# Designing a minibinder for an actinomycete HTH-type regulator

The target is the HTH-type transcriptional regulator MT1864/Rv1816-like C-terminal domain-containing protein from Actinomycetes.

Target sequence: MEAELRACKDLVDLVAAAWPSAADRQSQGDHEWSDFDPHVVDAVRADHPDLPPAAIALSLRVWGRMHGPVALEVYGHLRTQTRAPDKVYRAEMADLISSLGLT

Starting binder: HMSKKERIKKRIKKRFKDDFSDEELDKIIDKVLDNADDNPEKLEVIDKLIIVFLQFKALFKPKKDRKAYDKLFDSLVDVLKDEGILKDDN

Structure prediction before any mutation:
Amino acid sequence: MEAELRACKDLVDLVAAAWPSAADRQSQGDHEWSDFDPHVVDAVRADHPDLPPAAIALSLRVWGRMHGPVALEVYGHLRTQTRAPDKVYRAEMADLISSLGLT
Amino acid sequence: HMSKKERIKKRIKKRFKDDFSDEELDKIIDKVLDNADDNPEKLEVIDKLIIVFLQFKALFKPKKDRKAYDKLFDSLVDVLKDEGILKDDN
């Protein structure tokens, strides 16, 4: 529980640091505070009062892009589908960096 | 007096000292920071990116499978170099 809370905070801190450049890269979304767990909303708003609900959504998407290729490899799915798994990893990291507005 | 990169590295190592060895932390952090320029705005994002990576690697429950996160990290570093955010070593 403590480690998971720190990981969530780290994700939001990253997104907050990138938000000036990342905000324009977000698709037109209809993210609302009510879409998210109230304890998450309270913590994010206490630490980063200027962030919109879309920043929580971006944080979750960053997590998914990091974890997804790893999970595919660990469960053995990546090796059965591709002989070039490094290209999958690189494509996901390129999209993650783009979504943060760093490109 | 310490540079901003040295302050970042010291803070990250202190935070993750119970999760990884000094050798592993030096390797991961230096791979990014040795190639980062000193722009404070870029360093802030880079700092937090390293922290996110290390935190999720540390959370990954099958410790023997954490090597997949090393592949992820190497891919991240390669992309950052390709985009000019980090310098190439060559």

Every structure and binding effect described here is computed rather than measured.

## The faces of binder helices 3 and 4

What happens when the binder takes L72M and L76K? The predicted loss is large. Leu72 originally rests against the target's Met66, Val70, Tyr89 and Met93, and Leu76 against Met93 and Ile97. The candidate cannot be placed reliably, though a charged lysine plausibly suits this oily patch poorly.

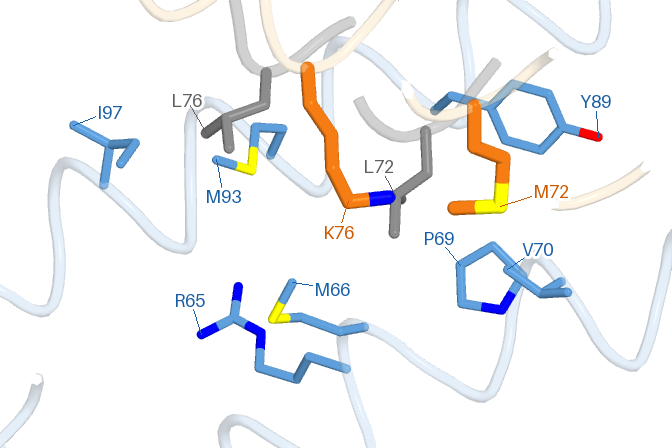
L72M and L76K near the target's Met66, Val70, Tyr89, Met93 and Ile97, with old side chains gray, new ones orange and target residues blue. Dashes in these pictures mark polar contacts in a single prediction; the text goes by what most predictions agree on, which may be fewer bonds.

How do K48F and I51V fare on helix 3? They are expected to hurt badly. Phenylalanine keeps lysine's contacts with the target's Asp13 and Leu14 and adds Ala17, while valine still meets Asp10. Removing a positive charge beside these aspartates may be costly.

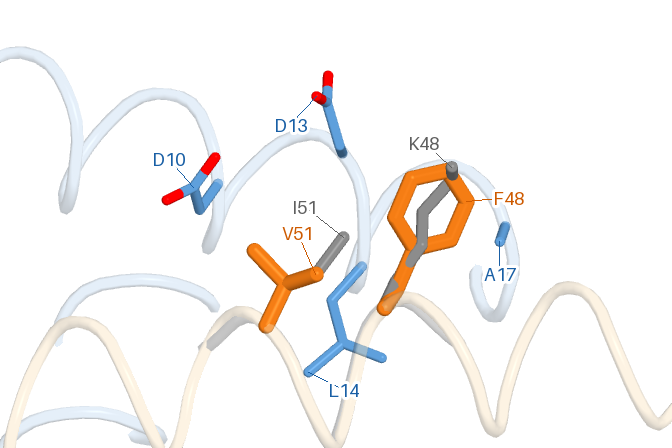
K48F and I51V beside the target's Asp10, Asp13, Leu14 and Ala17.

What about the loop replacements A36V and F60E? This candidate is predicted to bind more tightly and becomes the current lead. Position 36 has no lasting target contact either way. Phe60 lies against the target's His67, Val70 and Val74, whereas glutamate only grazes His67. Binder Lys42 gains contact with the target's Leu102, but the contacts do not really explain the gain.

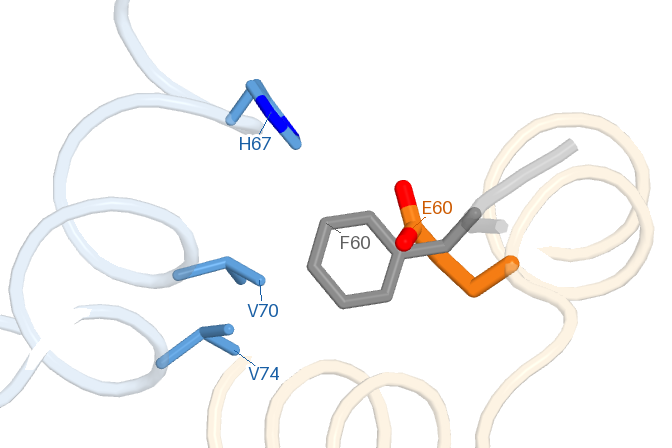
F60E near the target's His67, Val70 and Val74.

Do E44A and I46L matter? They are predicted to be tolerated, leaving the current lead in place. Alanine loosens Glu44's contact with the target's Ala17, and either side chain at 46 only brushes Leu102. Both positions look peripheral.

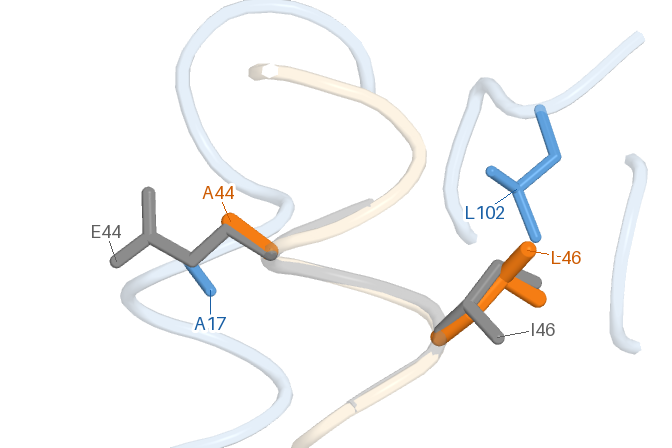
E44A and I46L by the target's Ala17 and Leu102.

## Around the target's Met66 and Tyr89

What follows from L72F with D78G? The pair is predicted to be very damaging. Phenylalanine keeps the target's Met66, Val70 and Met93 but loses Tyr89. Glycine trades Asp78's salt bridge to the target's Arg90 for a backbone hydrogen bond, and its flexibility may also weaken helix 4.

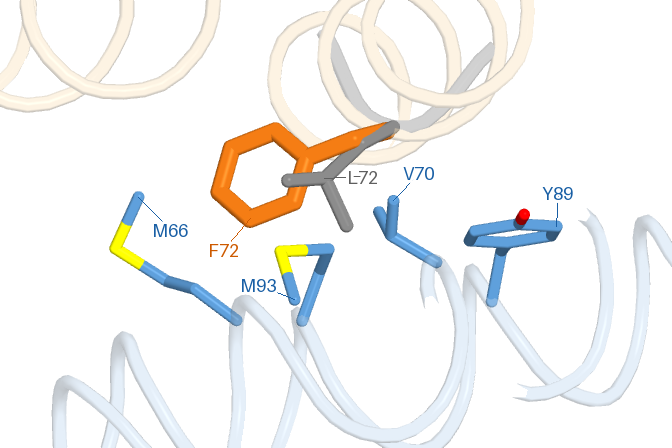
L72F among the target's Met66, Val70, Tyr89 and Met93.

And F53L with L72A? Binding is far less likely, by the model. Leu53 sits more firmly against the target's Met66 than phenylalanine does, but Ala72 retains only Tyr89. The short methyl group probably leaves a gap where leucine spans the hydrophobic surface.

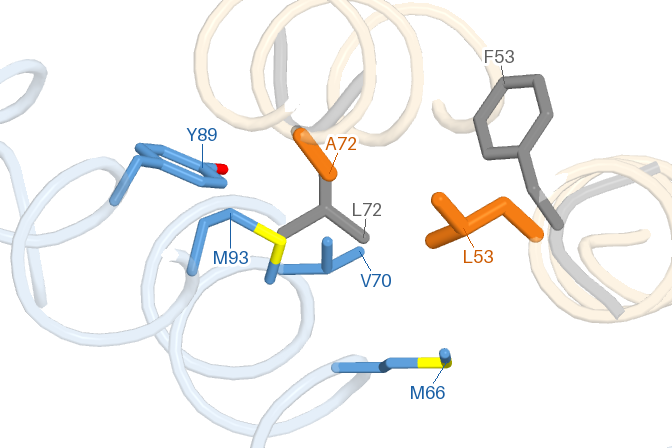
L72A and F53L with the target's Met66, Val70, Tyr89 and Met93.

How does L72A behave alongside V79L? A large loss is predicted. In the current lead, Val79 nestles against the target's Arg90, Met93 and Ala94. The candidate has no dependable modelled pose, so the effects cannot be separated, although the recurrence of L72A makes it a suspect.

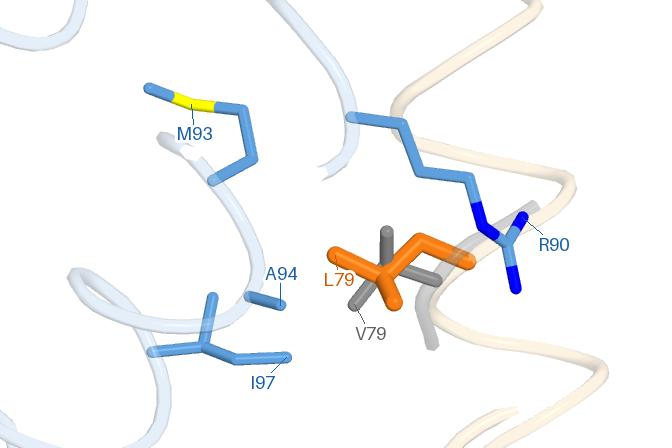
V79L near the target's Arg90, Met93, Ala94 and Ile97.

What do F56L and S75A do? They are expected to help, and both join the current lead. Leucine keeps Phe56's contacts with the target's Trp63 and Met66 while giving up Ala7 and Leu11. Alanine meets Tyr89 and Arg90 as serine does, and binder Ala68 now reaches the target's Glu73. The smaller leucine may let the helices settle, or alanine may stabilize helix 4.

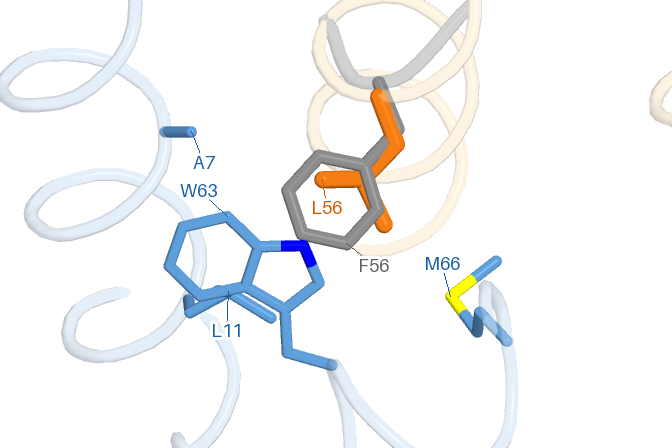
F56L beside the target's Ala7, Leu11, Trp63 and Met66.

Where do L72G and A75V take the design? It is predicted to bind much more weakly. Valine adds the target's Met93 to alanine's contacts, but glycine loses Met66 and Val70 and scarcely reaches Tyr89 and Met93. New salt bridges elsewhere apparently cannot make up for the missing leucine.

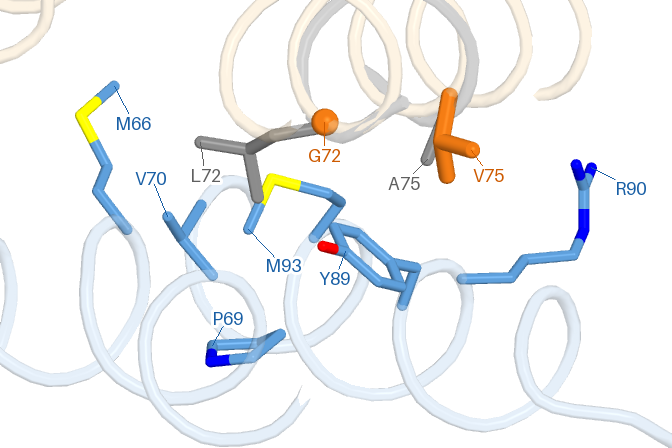
A75V and L72G near the target's Met66, Val70, Tyr89, Arg90 and Met93.

## From the target's Trp63 to its C-terminus

What is the effect of Y69K and D78E? They bring a steep predicted loss. Lysine still touches the target's Val70 but lacks Tyr69's hydrogen bond to His67. Glutamate preserves Asp78's charge, yet the longer side chain loses the salt bridge to the target's Arg90. Either loss could contribute.

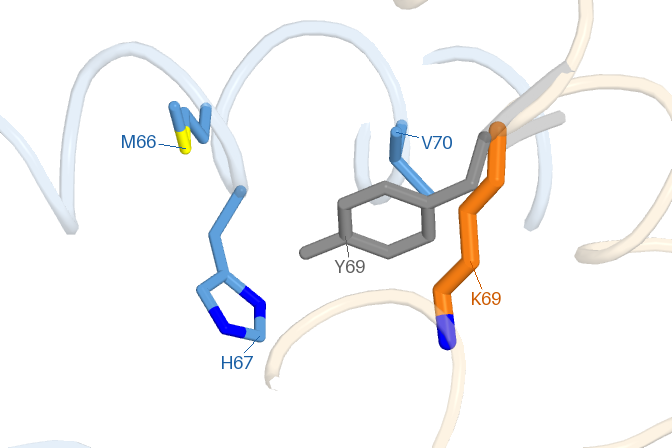
Y69K beside the target's Met66, His67 and Val70.

How are L80V and E83N received at the end of helix 4? They are expected to hurt. Valine falls short of the target's Ile97, which Leu80 touches, and asparagine makes only glancing contact with Glu83's partner, Thr103. Valine's branched shape is also less comfortable in a helix.

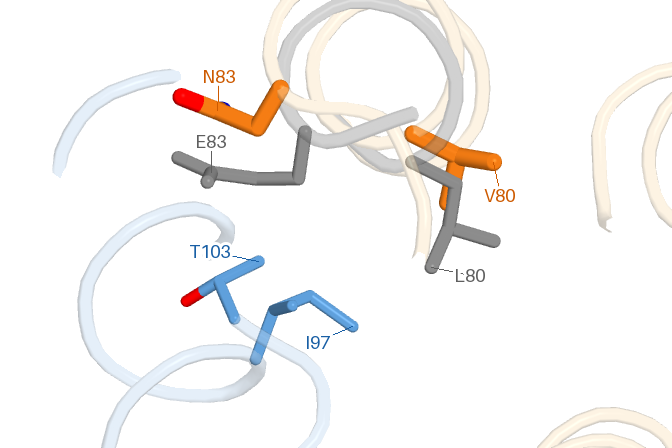
E83N and L80V near the target's Ile97 and Thr103.

What comes of L56K with L76Q? The model makes this candidate far less likely to bind. Lysine keeps the target's Trp63 and Met66 and adds Leu11, while glutamine keeps Met93 but loses Ile97. Both put polar groups against largely nonpolar surfaces, probably shedding water without adequate compensation.

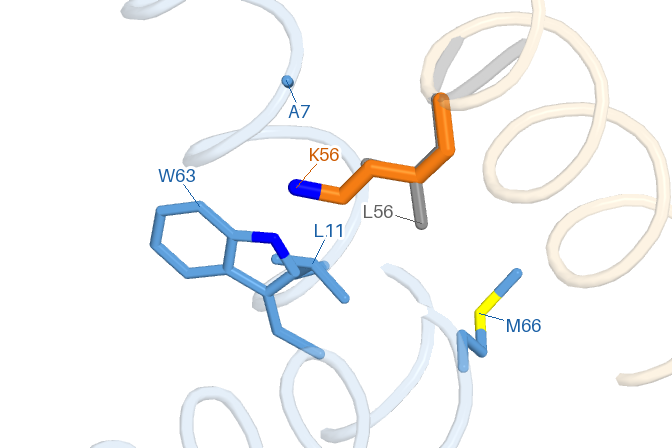
L56K among the target's Ala7, Leu11, Trp63 and Met66.

How do D65P and L72F work together? They are predicted to be severely damaging. Proline touches the target's Val74, as aspartate does. Phe72 loses the target's Val70 and picks up Pro69 and Glu92, suggesting that the ring sits differently from leucine. Proline may also constrain the start of helix 4.

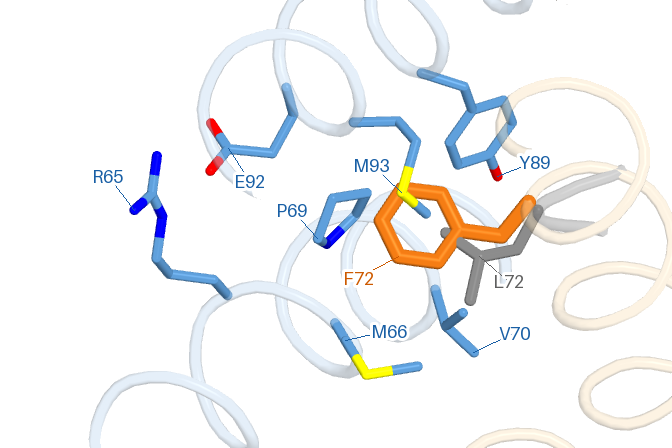
L72F with the target's Met66, Pro69, Val70, Tyr89, Glu92 and Met93.

What changes with L59M and D65F? The pair is predicted to be advantageous and enters the current lead. Methionine keeps leucine's contacts with the target's Ala3 and Glu4 and extends to Ala7. While Asp65 meets only Val74, phenylalanine also covers His67 and Val70, the patch that binder Phe60 occupies in the starting design. Broader nonpolar packing at either position could account for the gain.

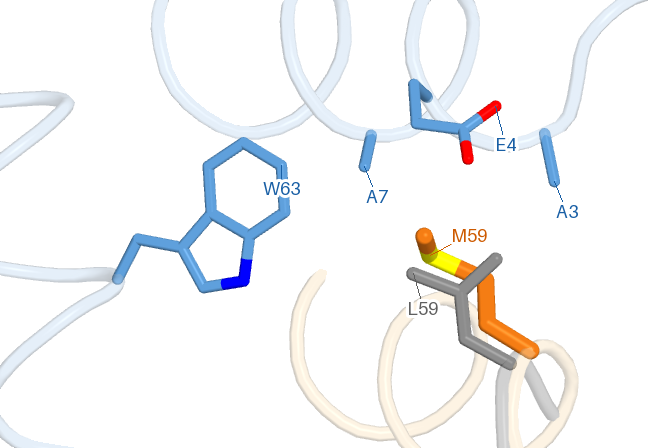
L59M near the target's Ala3, Glu4, Ala7 and Trp63.

What about L80A and E83G? Predicted binding hardly moves, and the current lead stays. Contacts from these positions to the target's Ile97 and Thr103 fade, but binder Ile85 now meets both, perhaps compensating. The earlier loss with L80V and E83N therefore seems to involve more than shorter side chains.

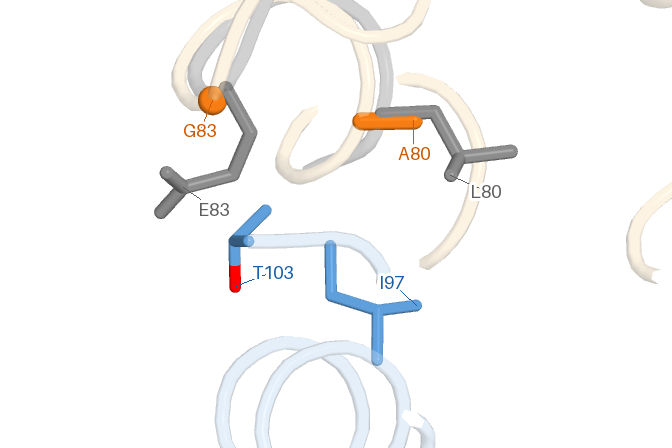
L80A and E83G by the target's Ile97 and Thr103.

## The target's His67 and Arg90 and their neighbors

How does the binder respond to F53V and Y69L? It is predicted to bind more weakly. Valine loosens Phe53's hold on the target's Met66. Leu69 retains Val70 but neither hydrogen-bonds to His67 nor rests against it, and binder Phe65 loses His67 too. As with Y69K, the missing tyrosine is a plausible cause.

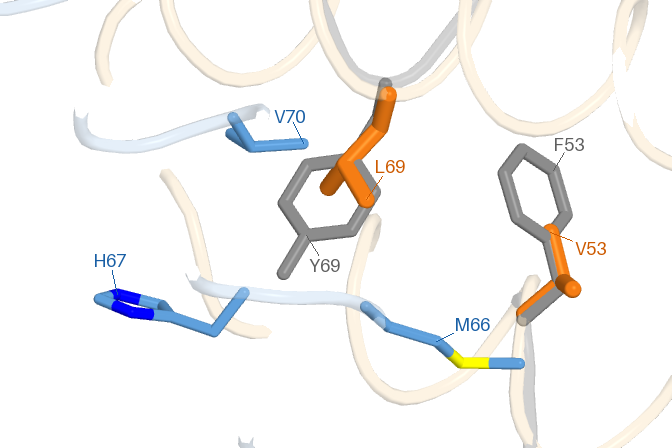
Y69L and F53V beside the target's Met66, His67 and Val70.

What do F65H and E83N bring? They are predicted to be tolerated, but are not kept. Histidine retains only the target's Val74, so Phe65's broader coverage looks dispensable. Asn83 touches both Thr103 and Ile97. Its acceptance here points toward L80V in the earlier loss, although the backgrounds differ.

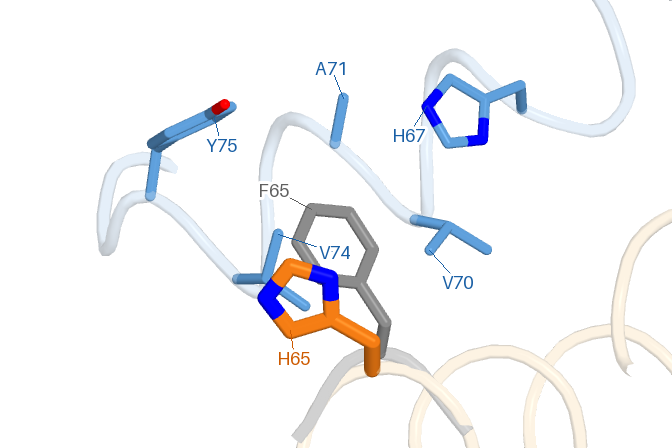
F65H near the target's His67, Val70, Ala71, Val74 and Tyr75.

Do K42A and D78F make a difference? Little change is expected, so the current lead remains. Alanine gives up Lys42's faint contact with the target's Leu102, and phenylalanine lies against Arg90 in place of Asp78's salt bridge. That bridge thus appears optional, shifting suspicion toward L72F and Y69K in the earlier candidates that altered Asp78.

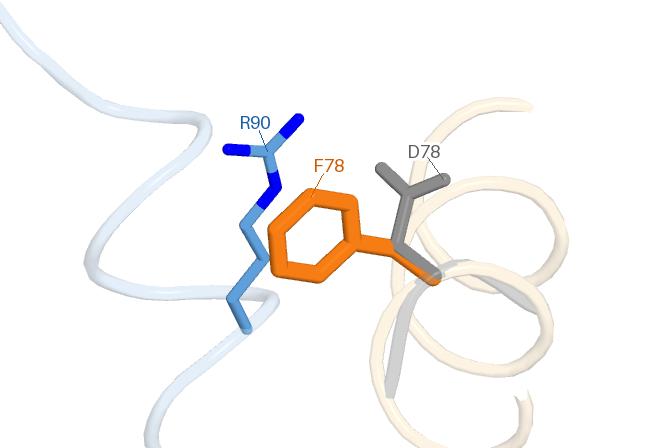
D78F beside the target's Arg90.

What results from L56W with L72F? A large loss is predicted. Tryptophan adds the target's Ala7 and Leu11 to Trp63 and Met66, while Phe72 loses Val70. Binder Phe53 also loses the target's Met66, and Phe65 and Tyr69 pack less against His67. The bulkier rings may be displacing their neighbors.

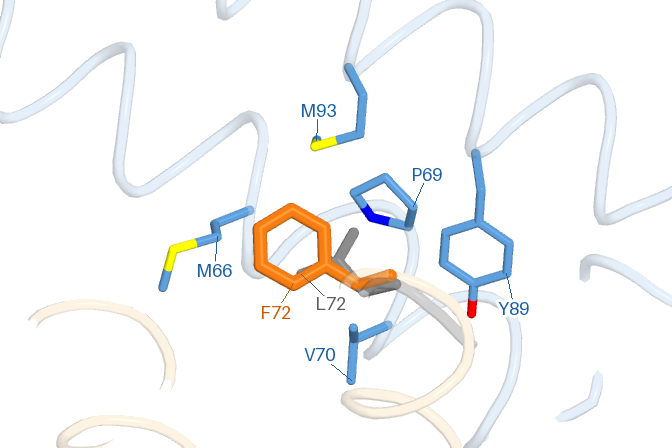
L72F among the target's Met66, Pro69, Val70, Tyr89 and Met93.

## What the target asks of a binder

The best design carries A36V, F56L, L59M, F60E, D65F and S75A. It has a confidently modelled interface and is predicted to bind far more tightly than the starting binder.

Final sequence: HMSKKERIKKRIKKRFKDDFSDEELDKIIDKVLDNVDDNPEKLEVIDKLIIVFLQLKAMEKPKKFRKAYDKLFDALVDVLKDEGILKDDN

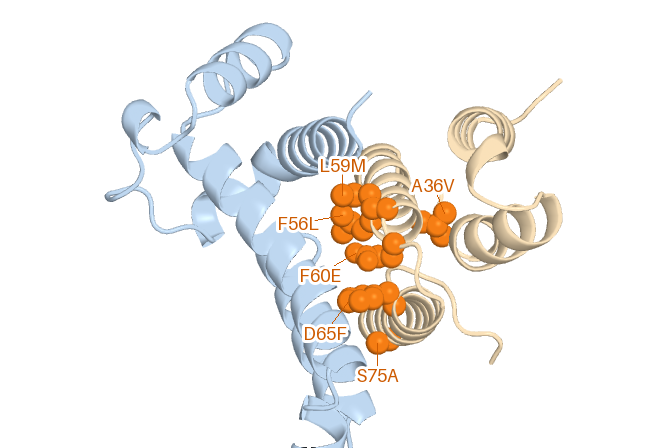
The final complex, with the target pale blue, the binder pale orange and side chains that differ from the start as orange spheres.

The predictions favor a nonpolar face built from binder helices 3 and 4. The strongest pattern is Leu72, set against the target's Met66, Val70, Tyr89 and Met93. Every candidate that replaces it, with a smaller, larger or similarly sized residue, suffers a large predicted loss, though always alongside a second replacement. Binder Leu56 and Leu76 likewise appear to suit medium-sized hydrophobic side chains, facing the target's Trp63 and Met66, and Met93 and Ile97, respectively.

The model also favors keeping binder Tyr69 for its hydrogen bond to the target's His67, and Lys48 and Ile51 near the target's Asp13 and Asp10. Binder Met59, Phe65 and Ala75 accompany predicted gains, although histidine also serves at 65. Positions 42, 44, 46, 78 and 83 allow some variation, and 80 accepts alanine in the pairing tried.

The predictions argue against charged or polar side chains at 56 and 76, against replacing Leu72 or Tyr69, and against adding bulk merely to touch more of the target.